Mutating a Minibinder Against a Bacterial DUF302 Protein

The target was a bacterial DUF302 domain-containing protein, or possibly one domain of it. Its site was mostly helical, with an alanine-rich stretch bordered by charged residues. No binder described here was made or assayed; all structures and binding effects were predicted.

Target sequence: MAEDGLITAQSRFGVTETIDRLAEAIERSGLHVFTRIDHAAGARDVGASLRPTELLIFGNPRGGTPLMQDRQLAGIDLPLKALAWEDEDGKIWLSYNDPHWIAERHGLGETSRATVAAMAAGMKKMIAAAAGMDQS

Starting binder, 89 residues: LARRRRRRGAGGEYSEEDLRELAEEALEFVLRESRKKGVDPYELLPGAFKFINKRANEYGLSDEELEELMEFFFDLVEEARERLERARR

Backbone model:
Amino acid sequence: MAEDGLITAQSRFGVTETIDRLAEAIERSGLHVFTRIDHAAGARDVGASLRPTELLIFGNPRGGTPLMQDRQLAGIDLPLKALAWEDEDGKIWLSYNDPHWIAERHGLGETSRATVAAMAAGMKKMIAAAAGMDQS
Amino acid sequence: LARRRRRRGAGGEYSEEDLRELAEEALEFVLRESRKKGVDPYELLPGAFKFINKRANEYGLSDEELEELMEFFFDLVEEARERLERARR
């Protein structure tokens, strides 16, 4: 686990397509997309430029509520989110907060262990599908 | 499997087969409750996570083992849902 709590995978697809694929994987998993934010479009609106960068915020209150019942402040890191972004070399990445890092940050207890594991396992699958890493 | 005394955080003490067995127990719980209540298995995930959480603590699973167990569990749930979809056709 990285010290900064971020997990990053390389995507075989462009930023927009990576997020489109992630949204589809989320829907197949019975979760909901709450919002999608195009940061590069936001930069353009203020006369600036930013390489493609899109955030997807998603989840399910059934999963998030028990964590906040354990530690209410955990809600600052929920719902889960992932960022697709293009680096200076043109490579495409998909990054998200490690649910185990969130759990450690907030001191989630014994009752939250399975939910955190489910989030970690679920994210791993959805990220792989979105990035094209499940094609081996 | 239930016969071994175990401690939480003792990673690597359970084989892949052991974790798959626990995932199968969780699937049985979900399918039984789904049939009993007449709802989609995905609606029962909170109860399934509670069941799994109890088992993980009883067996002393590490966080890594619990994540691996959860991966197997999701695979089993998906397979079960696919079989039910085919049976309805």

The binder met the site mainly through helices 3 and 4. Each candidate was built from, and compared with, the baseline, meaning the best design so far.

1. Bearing L45Y/F74L, the binder was predicted to bind more strongly, and it became the baseline. Binder position 45 had no stable contact before or after. Phe74 had rested on target Ala118 and Ala121, which Leu74 only grazed. Elsewhere, binder Tyr42 gained a hydrogen bond to the target's Arg28 backbone, and Phe49 reached target Thr115. The smaller leucine may have let helix 3 settle, though neither mutation was tried alone.

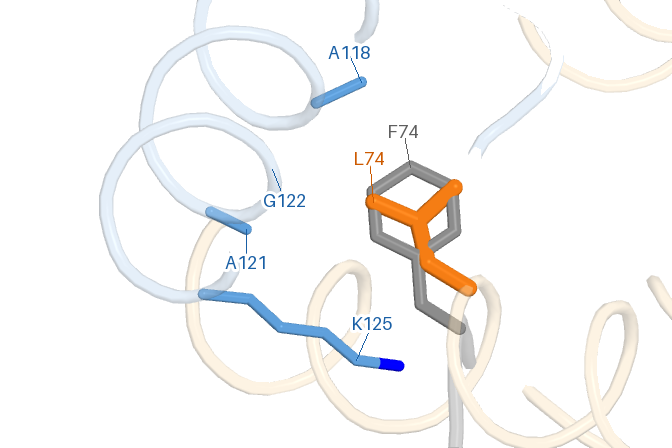
F74L near target Ala118, Ala121, Gly122 and Lys125, with the old side chain gray, the new orange and target residues blue. Each close-up shows one of several predicted models, with close polar atoms joined by dashes; the text goes by what most predictions agree on, which may be fewer bonds.

2. Once Y42L/E71L was introduced, modelled binding loosened. Leu42 lost tyrosine's hydrogen bond to target Arg28 and most of its packing against Ser29 and Gly30. Leu71 traded a salt bridge with target Lys124 for packing against Lys125. Losing either polar interaction could have been responsible.

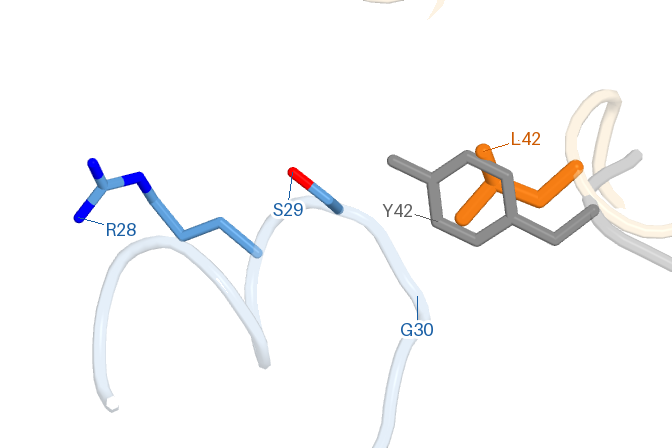
Y42L near target Arg28, Ser29 and Gly30.

3. L66S/M70V/L74I was predicted to hurt binding severely, and no reliable complex emerged. Binder Leu66 and Met70 had together covered target Arg113, Ala114, Ala117, Ala118 and Ala121. Serine is small and polar, while valine and isoleucine branch near the backbone and favor helices less, so both coverage and helix 4 may have suffered.

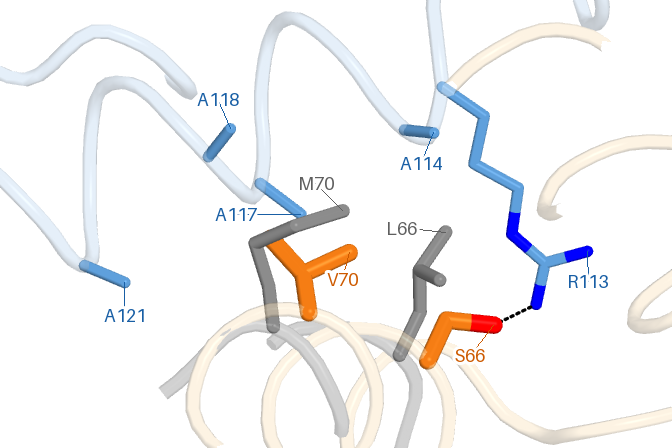
M70V and L66S near target Arg113, Ala114, Ala117, Ala118 and Ala121.

4. With L61S/E67G, the binder was expected to bind far less strongly. Its loop residue 61 still hydrogen-bonded to target Arg113 through the backbone. Gly67, however, lost glutamate's hydrogen bond to target His100 and salt bridge with Lys124, making it the likelier cause.

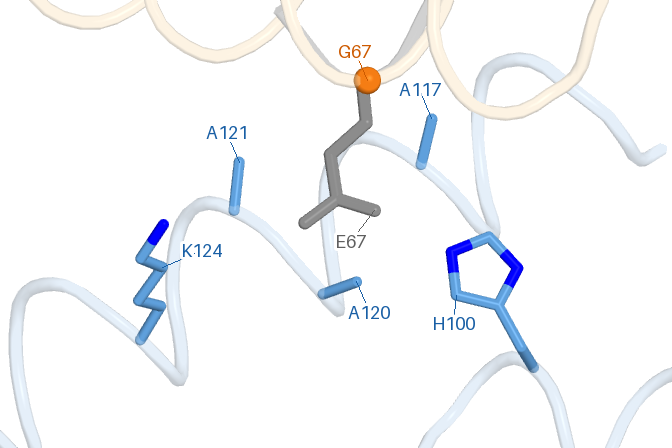
E67G near target His100, Ala117, Ala120, Ala121 and Lys124.

5. Once M70L/E71S/R81H was introduced, predicted binding tightened, and this candidate became the baseline. Leu70 kept to target Ala117 and Ala118, giving up methionine's reach to Ala114 and Ala121. Ser71 replaced the salt bridge to target Lys124 with a hydrogen bond to Lys125, and His81 lost a faint contact with target Arg28. Binder Leu74 now sat against the alanines, and Glu78 switched from target Lys125 to Arg28. Compact side chains may have fitted better, but no single mutation could be credited.

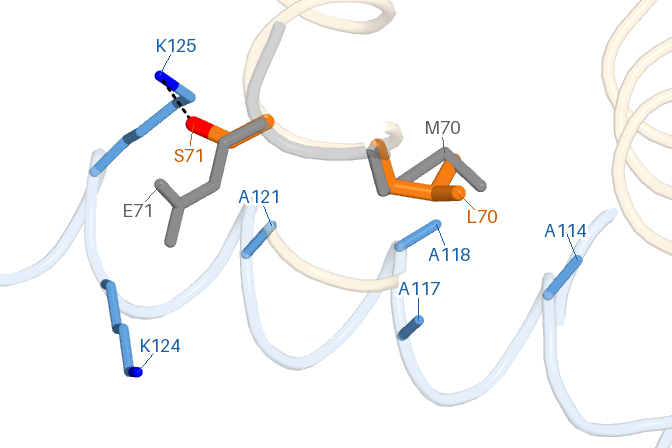
M70L and E71S near target Ala114, Ala117, Ala118, Ala121, Lys124 and Lys125.

6. A2S/D40N seemed not to matter for predicted binding, and the baseline stayed. Neither binder position, one in helix 1 and one in a loop, had a lasting target contact before or after.

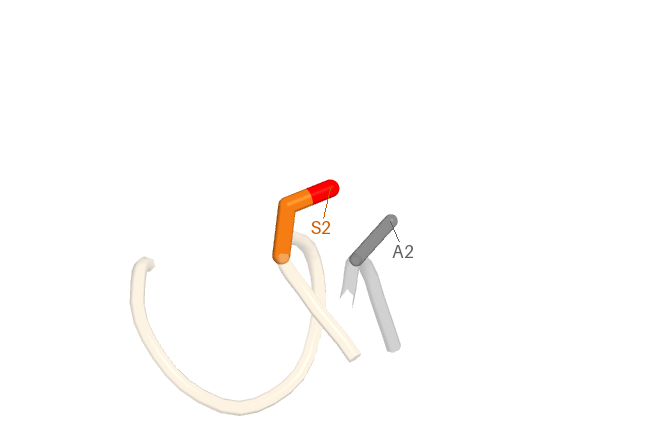
A2S, with no target residue close enough to draw.

7. Bearing N53T/E67V, the binder was predicted to bind much less strongly and had no dependable placement. Its Asn53 had hydrogen-bonded to the backbone of target Glu110 and Ala114. Threonine was probably too short to do likewise, and valine could not reproduce Glu67's polar contacts.

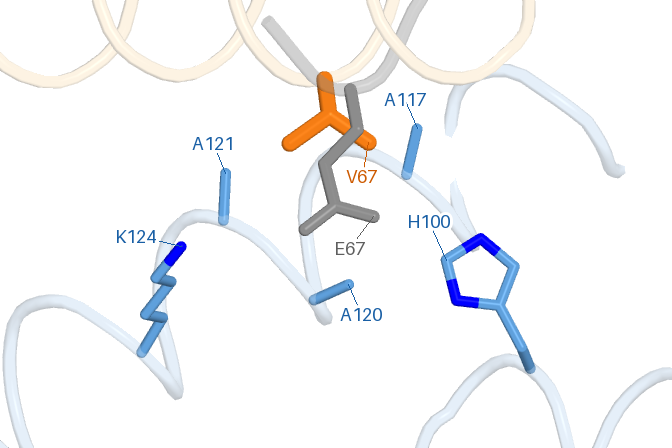
E67V near target His100, Ala117, Ala120, Ala121 and Lys124.

8. With L70Q/L74F in place, computed binding became far looser. Gln70 kept leucine's contacts and added a hydrogen bond to the target's Ala114 backbone, while Phe74 retained target Ala118 but exchanged Ala121 for Gly122. Burying a polar amide among methyl groups, or adding a bulky ring, may have outweighed the new bond.

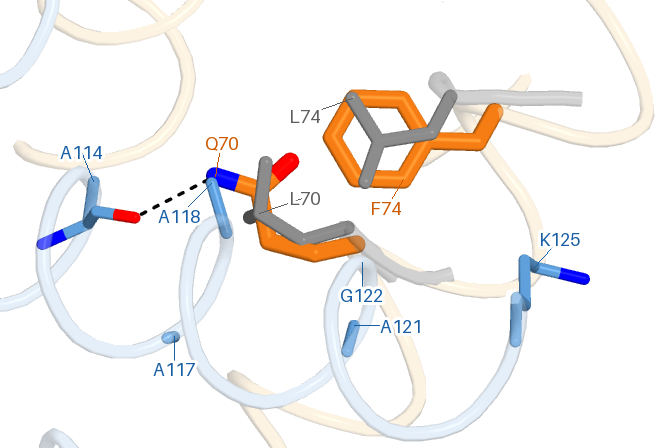
L70Q and L74F near target Ala114, Ala117, Ala118, Ala121, Gly122 and Lys125.

9. N53F/L66M/E78K was expected to hurt binding badly, and the modelled complex was uncertain. Phenylalanine could not supply Asn53's hydrogen bonds, methionine altered the side chain lying on target Arg113 and Ala117, and lysine reversed the charge that had paired with target Arg28.

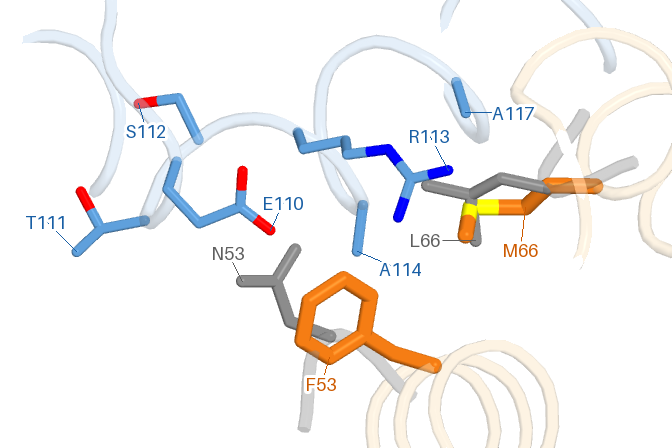
N53F and L66M near target Glu110 through Ala114, and Ala117.

10. Carrying F49Y/E67K/L74Y, the binder was predicted to bind far more weakly, with no trustworthy orientation. The tyrosines brought hydroxyls to positions that had rested on target Thr115, Ala118 and Ala121. Lys67 may also have repelled target Lys124, glutamate's former partner.

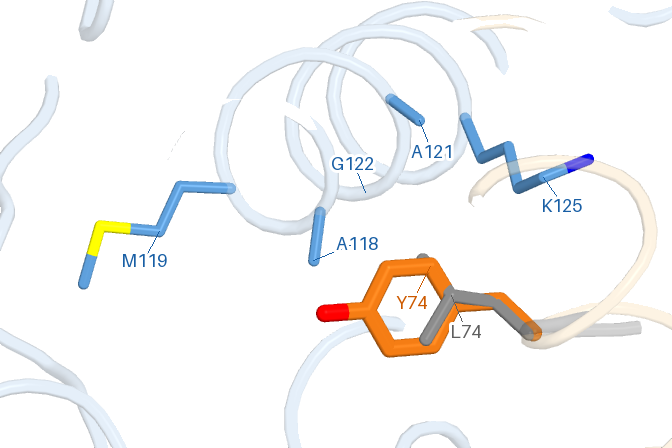
L74Y, laid onto the earlier design's pose, near target Ala118, Met119, Ala121, Gly122 and Lys125.

11. Once N53Q/S71M/L74F was introduced, modelled binding loosened greatly. Gln53 preserved asparagine's hydrogen bonds, Met71 exchanged serine's hydrogen bond for packing on target Ala121, Lys124 and Lys125, and Phe74 added target Gly122. Binder Phe49 lost target Thr115, suggesting that the three larger side chains had shifted the fit.

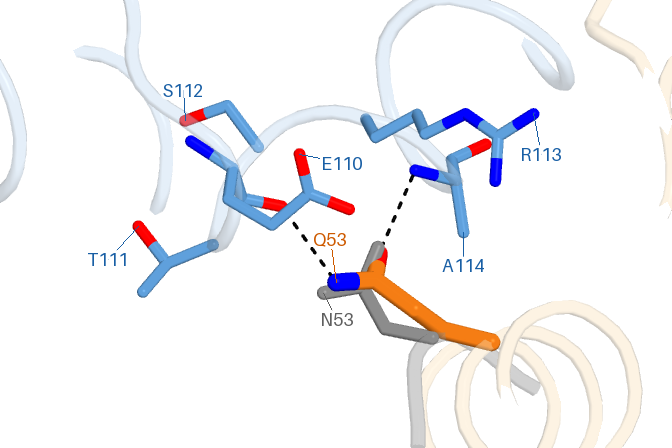
N53Q near target Glu110 through Ala114.

12. I52Y/N57H was predicted to harm binding greatly. Ile52 had rested against target Ala114, which Tyr52 hardly reached, and binder position 57 stayed marginal. The neighboring Asn53 moved one hydrogen bond from the backbone of target Glu110 to that of Thr111. These modest changes did not fully explain so large a loss.

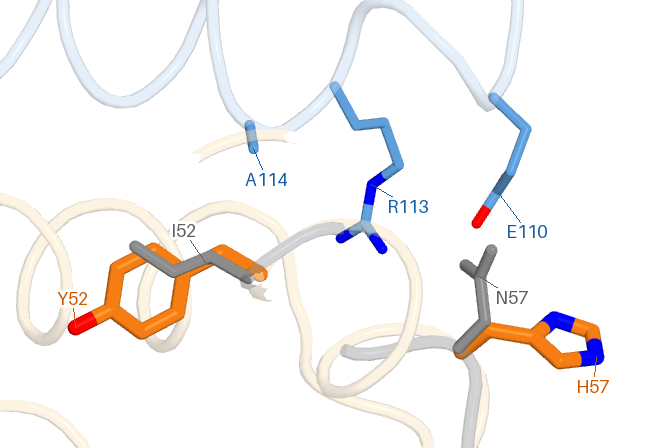
N57H and I52Y near target Glu110, Arg113 and Ala114.

13. Bearing E43Q/E67V, the binder was expected to bind much less strongly, and its position could not be reliably modelled. The mutations removed the charges behind two salt bridges, from Glu43 to target Arg62 and from Glu67 to target Lys124.

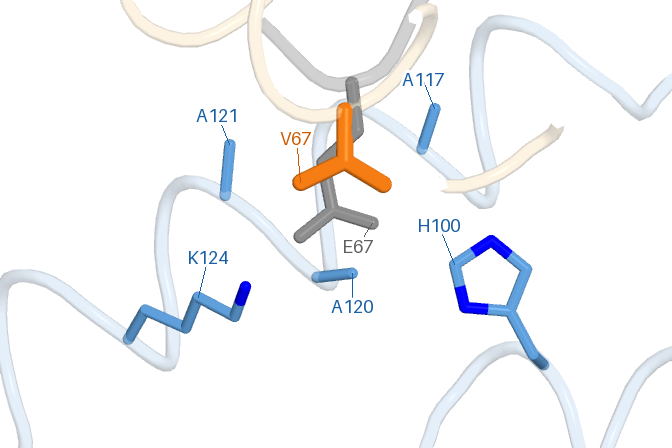
E67V near target His100, Ala117, Ala120, Ala121 and Lys124.

14. With Y42R/E43Q/D63M in place, predicted binding loosened. Arg42 kept the hydrogen bond to target Arg28 but lost Ser29. Gln43 and Met63 still touched target Arg62 and Arg113, respectively, but without salt bridges. Making the binder more positive beside these arginines was probably unfavorable.

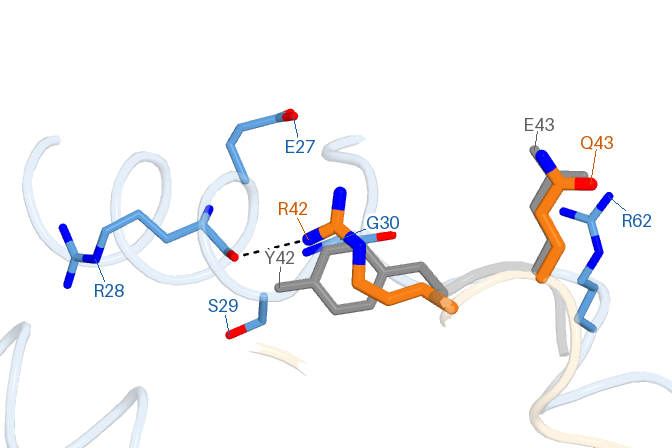
Y42R and E43Q near target Glu27 through Gly30, and Arg62.

15. E43Q/E67D seemed, in the prediction, to hurt binding. Gln43 again gave up the salt bridge with target Arg62. The shorter Asp67 held target His100 but no longer reached Ala120, Ala121 or Lys124. The loss was milder than with E43Q/E67V, suggesting that an acid at 67 retained part of glutamate's role.

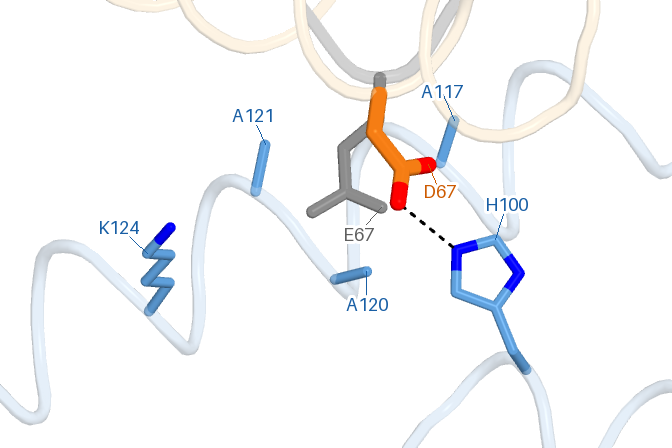
E67D near target His100, Ala117, Ala120, Ala121 and Lys124.

16. Carrying Y42M/I52L/E67Q, the binder was predicted to bind far less strongly. Met42 and Leu52 made no stable contacts, and two other helix 3 residues, Pro46 and Phe49, lost target Arg62 and Thr115. Gln67 kept glutamate's contacts except the salt bridge to target Lys124. Both binder helices may thus have been less firmly held.

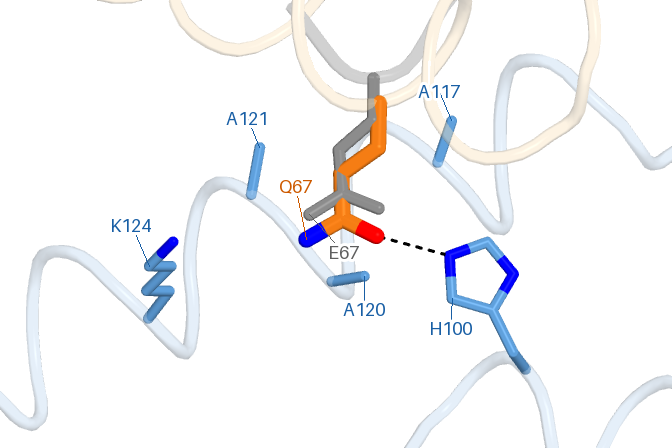
E67Q near target His100, Ala117, Ala120, Ala121 and Lys124.

17. Once L61M/E67H was introduced, computed binding became much looser, and no convincing complex was found. Binder residue 61 had bonded to target Arg113 through its backbone, which methionine shares. Histidine, lacking glutamate's charge and reach, was the more plausible cause.

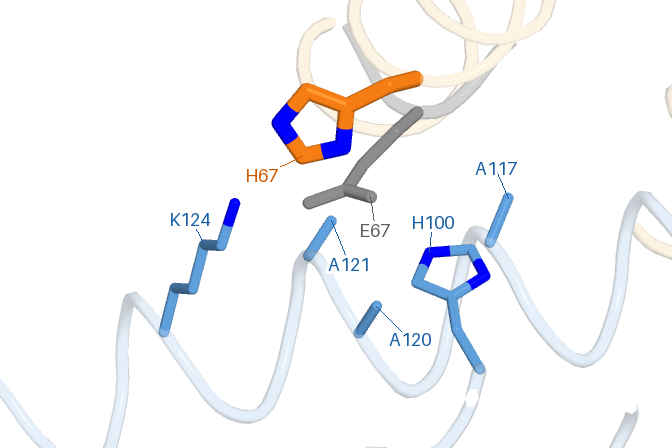
E67H, laid onto the earlier design's pose, near target His100, Ala117, Ala120, Ala121 and Lys124.

18. D63N/E67A/E78Q was predicted to hurt binding severely. Asn63 reduced a salt bridge with target Arg113 to a hydrogen bond, Ala67 lost target His100 and Lys124, and Gln78 merely brushed its former partner, target Arg28. Neutralizing three acids probably spoiled the match to the site's basic rim.

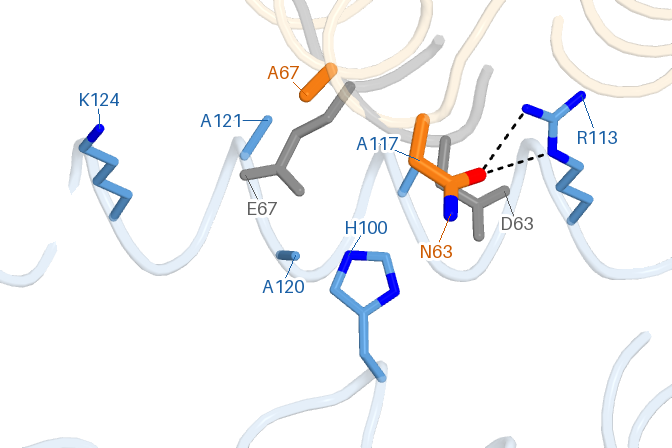
E67A and D63N near target His100, Arg113, Ala117, Ala120, Ala121 and Lys124.

The best design was candidate 5, which carried L45Y/M70L/E71S/F74L/R81H relative to the start. It had a confidently modelled interface and was predicted to bind more strongly than the starting binder.

Final binder: LARRRRRRGAGGEYSEEDLRELAEEALEFVLRESRKKGVDPYELYPGAFKFINKRANEYGLSDEELEELLSFFLDLVEEAHERLERARR

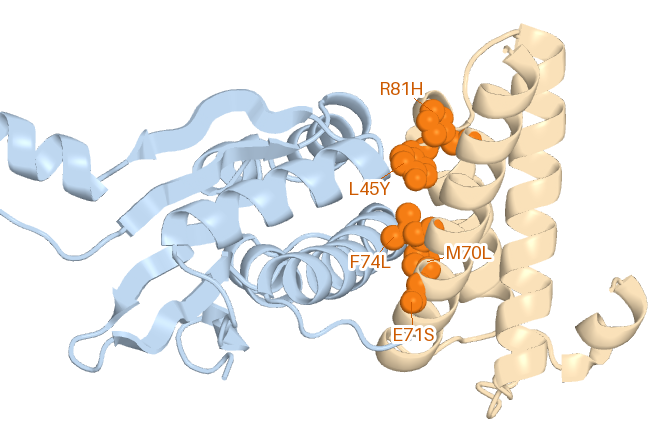
The whole final complex, with the target pale blue, the binder pale orange and side chains that differ from the start as orange spheres.

Because mutations came in groups, the preferences at single positions remained inferences. Over the target's alanine-rich helix, the predictions favored nonpolar binder side chains: leucines at 66, 70 and 74, flanked by Phe49 and Ile52. For hydrogen bonds, they favored binder Tyr42 and Asn53 against exposed target backbone, a small Ser71 beside target Lys125, and the loop backbone at 61 against target Arg113.

Around the rim, they favored acids, with binder Glu43, Asp63, Glu67, Asp75 and Glu78 facing target Arg62, Arg113, Lys124, Lys125 and Arg28, respectively. Glu67, which also bonded to target His100, had the most consistent support, since every candidate that replaced it was predicted to bind less well. The predictions argued against neutralizing or reversing these acids, placing polar or beta-branched residues at the three leucine positions, and adding bulk at 52, 53, 71 or 74.